Minibinder variants against bacterial dTDP-4-dehydrorhamnose 3,5-epimerase

The target is bacterial dTDP-4-dehydrorhamnose 3,5-epimerase: MEDISLTNLKIIKHPKGNIYHALKKGDRDFVGFGEAYFSTINKNEIKGWKKHLKMKMNIIVPVGEVSFVLFDDRRNSKSVNNFFSITLSPFNYLRLTIPPGIWCAFKGHNDNLNMILNIADMEHHPDEIIRANINDIYFEWESL

The starting binder, and first template, is: GIEFELDDDASPEEQAISAMNQAVNALAKNGKRDDLEENLELFIRVGKGEEPIESLAEFVRSQ

Computed backbone of the complex, before any changes:
């Protein structure tokens, strides 16, 4: 999907505490910390659809397992009308970078805790966010 | 320092997530990337219930 990137990250074992890589100032996808926050999602719950018109979002899943589904309705995109999905976890520890203009929804899989760290280049603002009901954009969630 | 507050009526899990969000937002406002990676396990352990929330209260108040 055009302008989406996946960056391999490391969890470095250390006697005093592990280091979870997240986002470095020198990374191509770094634009600053406007806001960072954790969110959760229960097993088999689906959140979305949400599109940011201005915000660039960097996402990792340090605990649990969460599938993200992205839909591209940008008229000039090479990937217009396409879906992209990826399942993130500590065992597939990647940073997903989502540009502005991409629909995002996600589904939790772990019975206990599914934890998402969001690192955004700006603070949340309602005027740059568009929402849709899960049924407004068809995706076969049972396949995840 | 930055103020740290918990909702006494929230569940322990909700309190832990609130504490983590206060901690990570304190770092985000300071723009300190190295402090995020060095403290991320602490935040995660609090969210998992493996570390007391007070560790984050001290962290936030020190920012």
């Amino acid at each position: 999907m055009e302008d989406i990137s996946l960056t391999n990250l490391k969890i470095i074992k250390h006697p005093k505490g592990n280091i979870y890589h997240a986002l470095k100032k020198g990374d191509r996808d770094f634009v600053g910390f406007g806001e960072a926050y954790f969110s959760t999602i229960n097993k088999n719950e689906i959140k979305g659809w949400k599109k940011h018109l201005k915000m660039k979002m960097n996402i990792i899943v340090p605990v649990g397992e969460v599938s993200f589904v992205l839909f591209d309705d940008r008229r000039n995109s090479k990937s217009v009308n396409n879906f992209f999905s990826i399942t993130l976890s500590p065992f597939n520890y990647l940073r997903l970078t989502i540009p502005p203009g991409i629909w995002c929804a996600f589904k939790g899989h772990n019975d206990n805790l599914n934890m998402i760290l969001n690192i955004a280049d700006m603070e949340h603002h309602p005027d740059e966010i568009i929402r849709a009901n899960i049924n407004d954009i068809y995706f076969e969630w049972e396949s995840l | 320092g930055i103020e740290f507050e918990l909702d006494d009526d929230a569940s322990p899990e909700e309190q832990a997530i609130s504490a983590m969000n206060q901690a990570v937002n304190a770092l985000a406002k300071n723009g300190k990337r190295d402090d995020l990676e060095e403290n991320l396990e602490l935040f995660i352990r609090v969210g998992k219930g493996e570390e007391p929330i007070e560790s984050l209260a001290e962290f936030v108040r020190s920012q």

All structures and binding effects here are computed predictions, not experimental measurements.

Variant p.Asn21Leu with p.Val24Ile has lower predicted affinity than the template. Both mutations make helix 1 more hydrophobic, but neither design can be placed reliably on the target, so contacts cannot explain the loss.

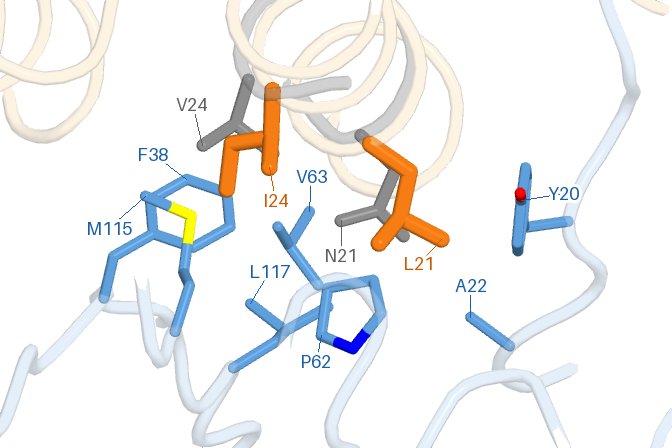
Mutations p.Asn21Leu and p.Val24Ile near target Tyr20, Phe38 and Met115, with the old binder overlaid on the new pose (old side chains gray, new orange, target residues blue). In every panel, a dashed line is a polar contact in that particular model; a bond that most other predictions lack is treated as absent in the text.

When p.Arg33Leu and p.Glu37Thr are introduced, predicted binding improves, and this variant becomes the template. The binder now takes a defined position, with Leu33 of helix 2 against target Phe33 and Thr37 against target Ile19 and His21. Shedding long, charged side chains probably suits this partly hydrophobic surface, though neither mutation can be credited alone.

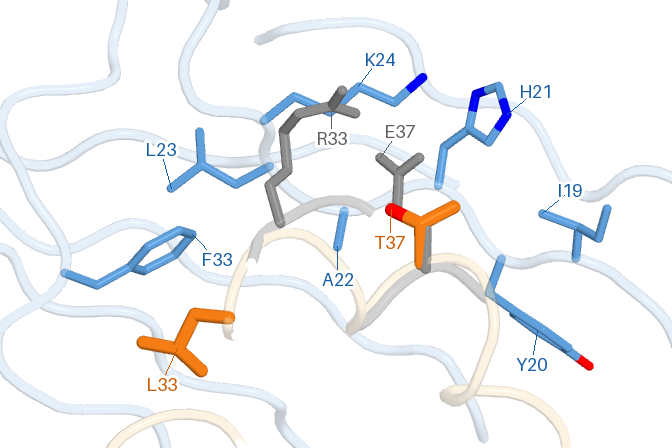
Mutations p.Arg33Leu and p.Glu37Thr near target Ile19, His21 and Phe33.

Were the binder to take on p.Asp34Lys and p.Ile44Ser, the expected result would be a large loss of binding. In the template's helix 2, Asp34 grazes target Lys25, while Ile44 rests on target Tyr20 and Pro62. The variant has no dependable placement, perhaps because serine gives up hydrophobic packing while the new lysine faces a like charge.

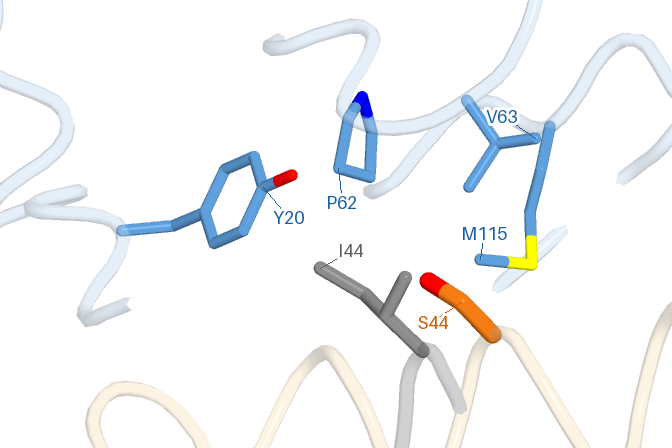
Mutation p.Ile44Ser near target Tyr20 and Pro62.

Modelled affinity for the p.Ile17Met and p.Asn21Ile variant is far lower than the template's. In helix 1, Ile17 ordinarily meets target Thr40, while Asn21 lies against target Tyr37 and Phe38 and hydrogen-bonds to the Phe38 backbone. An isoleucine side chain cannot make that bond, which may be why the binding mode becomes uncertain.

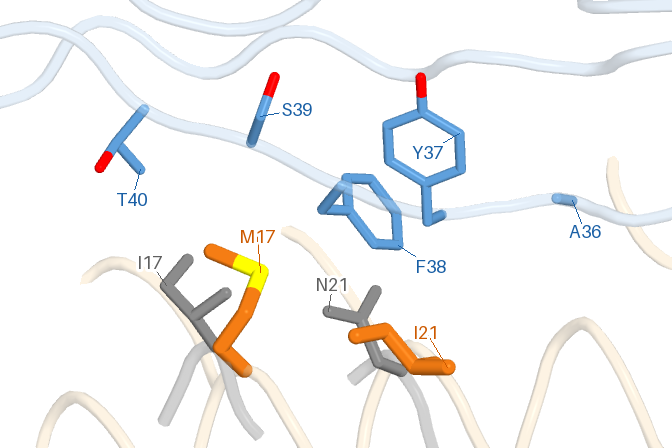
Mutations p.Ile17Met and p.Asn21Ile near target Tyr37, Phe38 and Thr40.

With p.Asp34His and p.Leu40Gln in place, predicted binding falls. The template's Leu40 sits among target Tyr20, Phe38 and Leu117, and the variant finds no clear position. A polar amide likely fits that hydrophobic cluster poorly, although replacing binder Asp34 beside target Lys25 may contribute.

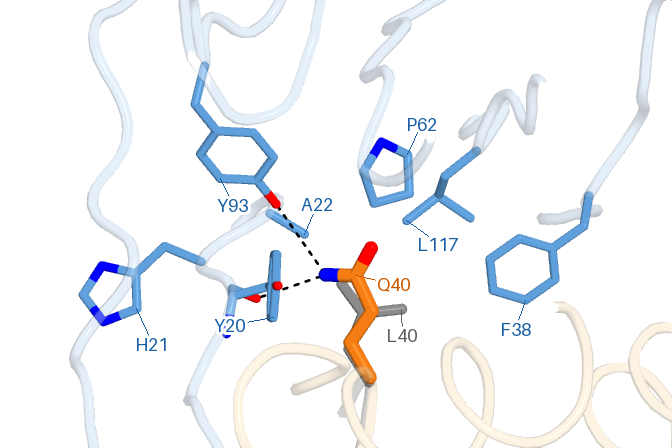
Mutation p.Leu40Gln near target Tyr20, Phe38 and Leu117.

If p.Ile17Asn and p.Glu41Val are applied, binding is expected to go down sharply. The template's Glu41 reaches from helix 2 to target loop residues Gly17, Asn18 and Tyr20. Valine may be too short for this, and asparagine too polar to replace Ile17 against target Thr40. No reliable complex emerges.

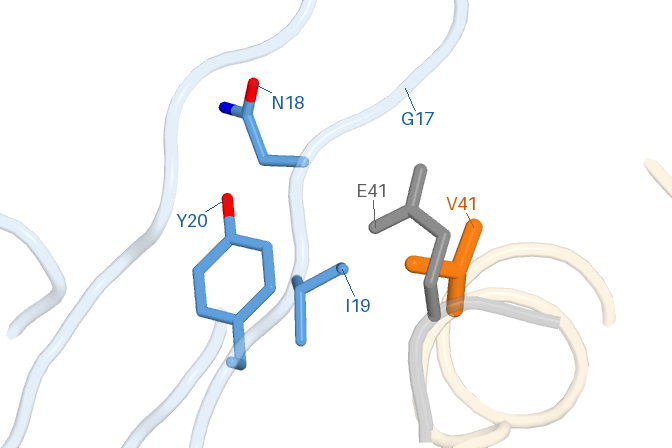
Mutation p.Glu41Val near target Gly17, Asn18 and Tyr20.

Variant p.Lys48Phe has much lower predicted affinity than the template. Binder Lys48 leans on target Val63, and this mutation alone leaves the placement unresolved. A flexible lysine chain apparently fits where a rigid ring does not, even beside a hydrophobic partner.

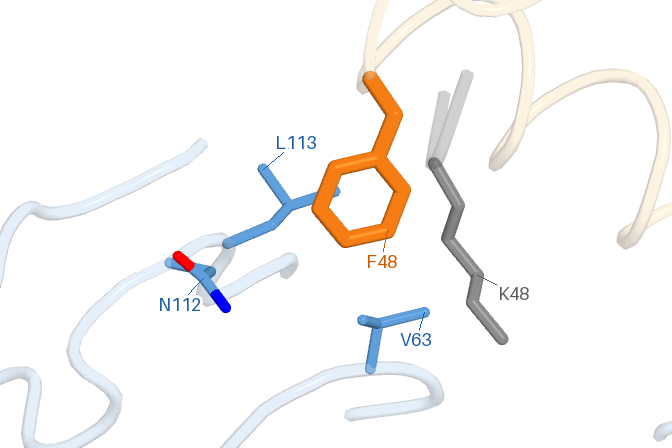
Mutation p.Lys48Phe near target Val63, Asn112 and Leu113.

When p.Glu41Val and p.Phe43Leu are introduced, modelled binding declines steeply. In the template, Glu41 meets the target loop around Asn18, and Phe43 touches target Phe38. Shrinking both may remove too much support from helix 2, as the variant no longer docks convincingly.

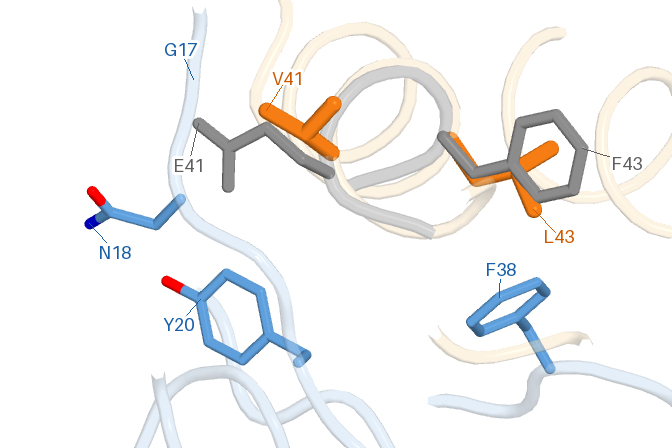
Mutations p.Glu41Val and p.Phe43Leu near target Asn18, Tyr20 and Phe38.

Were the binder to take on p.Met20Trp and p.Glu41His, the predicted result would be a severe loss of binding. Met20 of helix 1 fits against target Phe38 and Met115, whereas the variant has no settled position. Tryptophan may crowd those strand residues, and histidine may not reproduce glutamate's fit against the target loop.

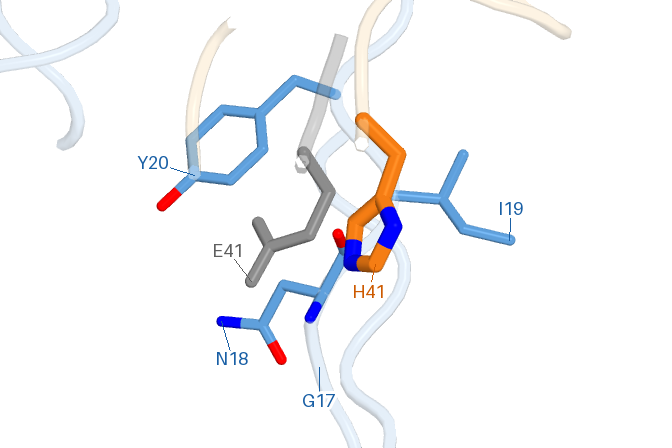
Mutation p.Glu41His near target Gly17, Asn18 and Tyr20.

The p.Ile17Asp variant's computed affinity is far below the template's. Binder Ile17's contact with target Thr40 gives way to an uncertain arrangement. This isolates position 17 as sensitive, plausibly because aspartate removes nonpolar surface and brings a charge that is costly to bury.

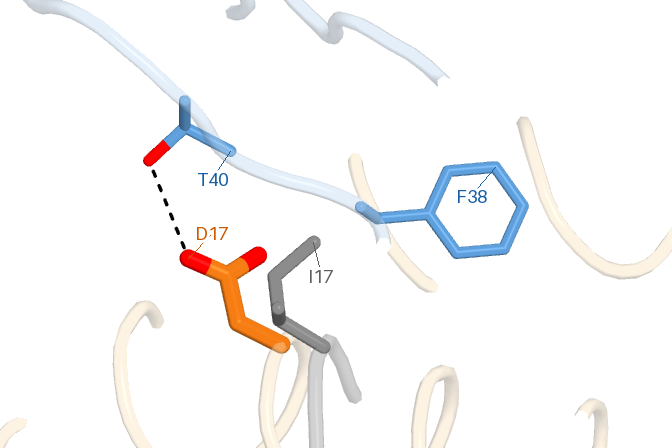
Mutation p.Ile17Asp near target Phe38 and Thr40.

With p.Leu33Gln and p.Leu40Met in place, predicted binding stays about level, and the template is retained. Gln33 still meets target Phe33, and Met40 keeps target Tyr20 and Phe38 but loses Leu117. Binder Glu41 gains a hydrogen bond to target Asn18, while binder Thr37 and Ile44 part from target His21 and Pro62, respectively. These changes may roughly cancel.

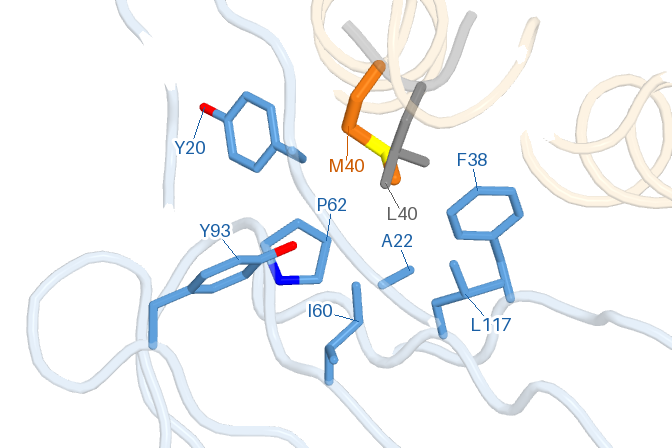
Mutation p.Leu40Met near target Tyr20, Phe38 and Leu117.

If p.Met20Trp and p.Gly47Ile are applied, modelled binding goes down heavily. The template's Gly47, in helix 2, just brushes target Leu113 and Met115, and its Met20 also contacts Met115. Enlarging both could hold the helices off the target, consistent with the variant's poorly defined position.

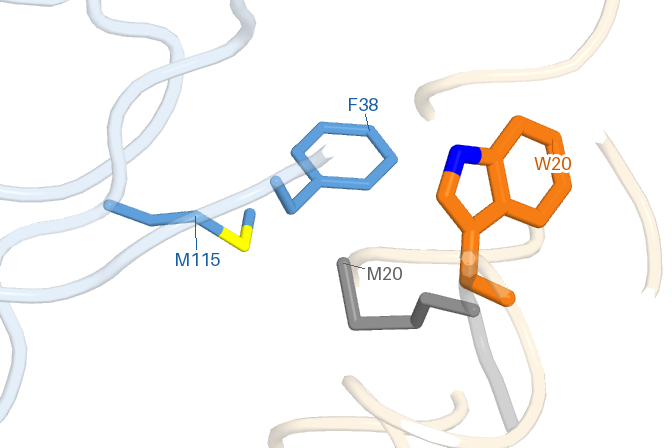
Mutation p.Met20Trp near target Phe38 and Met115.

Variant p.Met20Trp with p.Phe43Ile has far lower predicted affinity than the template. Both original side chains bear on target Phe38, and their replacements yield no trustworthy complex. Tryptophan at 20 recurs in large losses, suggesting excess bulk, but it is never tested alone.

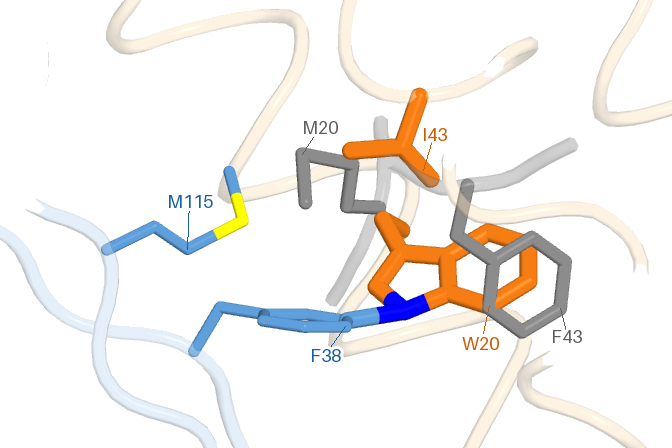
Mutations p.Met20Trp and p.Phe43Ile near target Phe38 and Met115.

When p.Ala16Arg is introduced, predicted binding improves greatly, and the mutation joins the template. Neither residue at this helix 1 position touches the target consistently, so direct contact does not explain the gain. Elsewhere, binder Glu13, Leu33 and Leu36 pick up target Leu113, Glu35 and Phe38, respectively, while Thr37 loses target His21. Arginine may act indirectly, by adjusting how the helices sit.

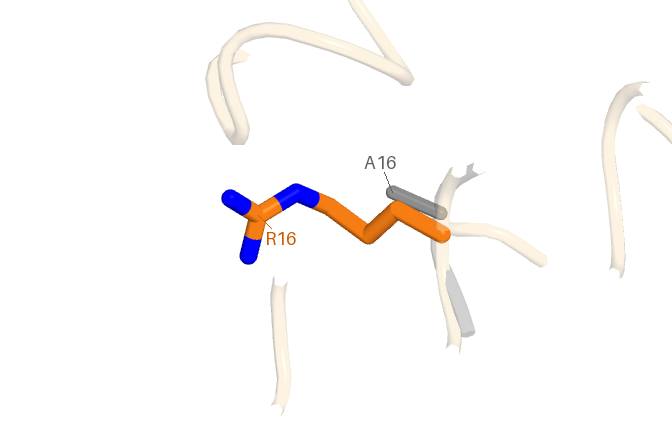
Mutation p.Ala16Arg, with no target residue close enough to draw.

Were the binder to take on p.Ile17His and p.Glu41Val, a large loss of binding would be expected. The template's contacts from Ile17 to target Thr40 and from Glu41 to the target's Asn18 loop give way to an indeterminate placement. Arg16 apparently cannot compensate for disturbing these sites together.

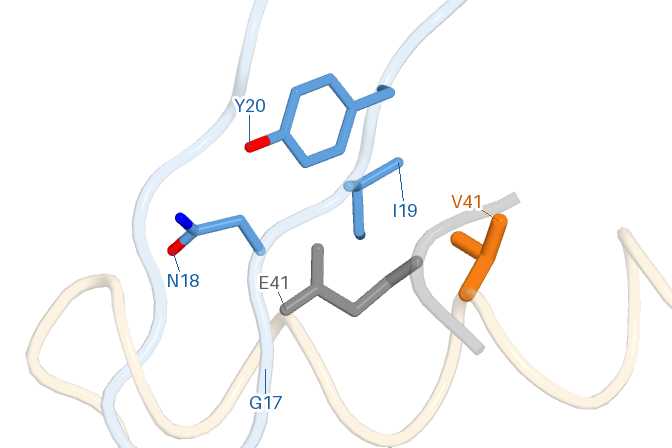
Mutation p.Glu41Val near target Gly17, Asn18 and Tyr20, with the variant overlaid on the earlier design's pose.

The p.Phe43Leu variant's modelled affinity is lower than the template's. Leu43 still reaches target Phe38, but binder Leu36 no longer does. The larger, aromatic phenylalanine probably organizes the packing around that target ring better.

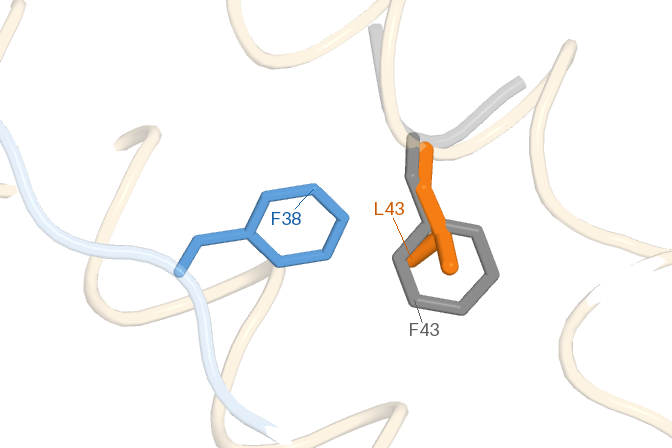
Mutation p.Phe43Leu near target Phe38.

With p.Asp35Ala and p.Leu36Met in place, predicted binding rises, and both enter the template. Position 35 has no persistent target contact before or after, while Met36 keeps leucine's contact with target Phe38 and adds Leu117. Methionine's reach may fill the hydrophobic patch better, and alanine may stabilize helix 2, but their contributions cannot be separated.

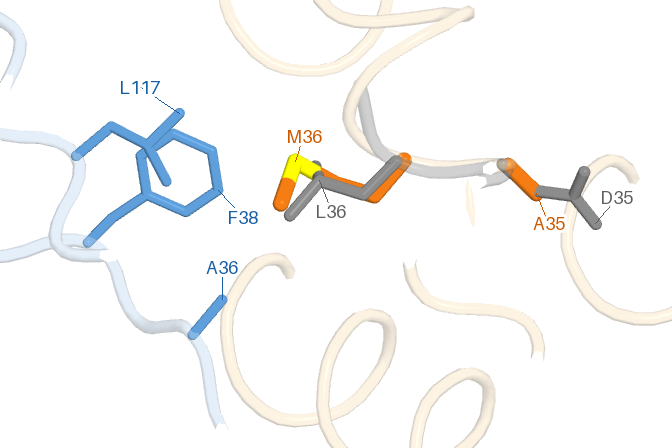
Mutations p.Asp35Ala and p.Leu36Met near target Ala36, Phe38 and Leu117.

If p.Leu33His is applied, computed binding stays roughly flat, and the template keeps leucine. His33 holds on to target Phe33 but gives up target Glu35 and Ala36. Binder Thr37 loses target Phe33, while Ile44 gains target Val63, perhaps in compensation. As with glutamine, a polar side chain seems tolerable here.

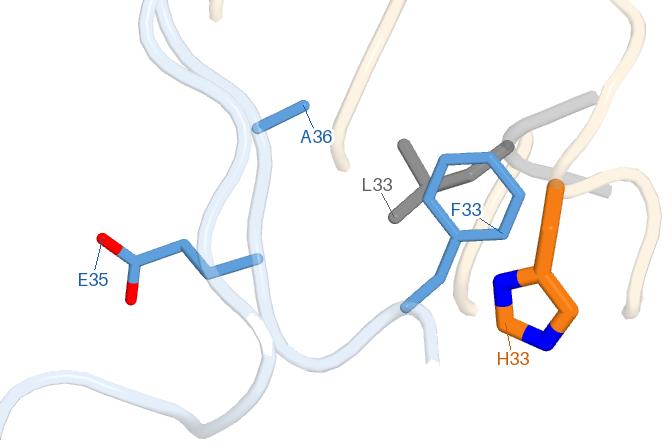
Mutation p.Leu33His near target Phe33, Glu35 and Ala36.

The best design overall carries p.Ala16Arg, p.Arg33Leu, p.Asp35Ala, p.Leu36Met and p.Glu37Thr. It has a confidently modelled interface and is predicted to bind far better than the starting binder.

Its sequence is: GIEFELDDDASPEEQRISAMNQAVNALAKNGKLDAMTENLELFIRVGKGEEPIESLAEFVRSQ

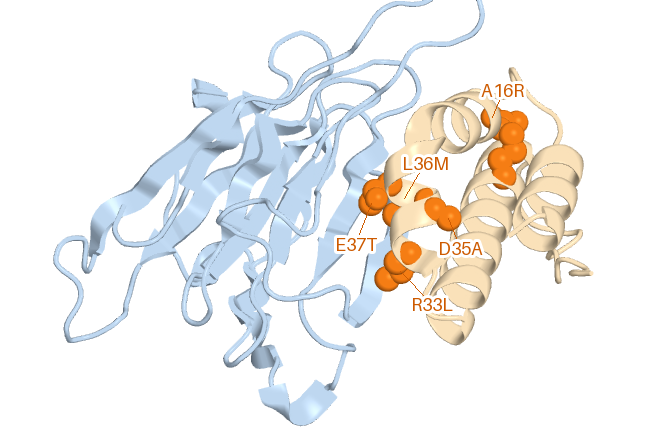
The whole final complex, with the target pale blue, the binder pale orange and side chains that differ from the start as orange spheres.

The predictions favor a binder that covers the target's strand residues Phe38, Met115 and Leu117 with closely fitted hydrophobic side chains. Binder Ile17, Met20, Val24, Met36, Leu40 and Phe43 all converge on target Phe38. Single mutations support isoleucine over aspartate at 17 and phenylalanine over leucine at 43. Paired mutations suggest, less firmly, methionine at 20 and 36, leucine or methionine at 40, and asparagine at 21 for its hydrogen bond to the target backbone.

Around this core, the models favor binder Glu41 along the target's Asn18 loop, hydrophobic Ile44 against target Tyr20 and Pro62, and flexible Lys48 beside target Val63. Near target Phe33, they prefer uncharged binder residues at 33 and 37 to the original charged pair, with some latitude at 33. Binder Arg16 is worth keeping despite its lack of steady contact.

The clearest things to avoid in the binder are aspartate at 17 and phenylalanine at 48. Tryptophan at 20, bulk at 47, valine or histidine at 41, nonpolar replacements at 21 and polar ones at 40 or 44 also accompany predicted losses, though each is seen only alongside another mutation.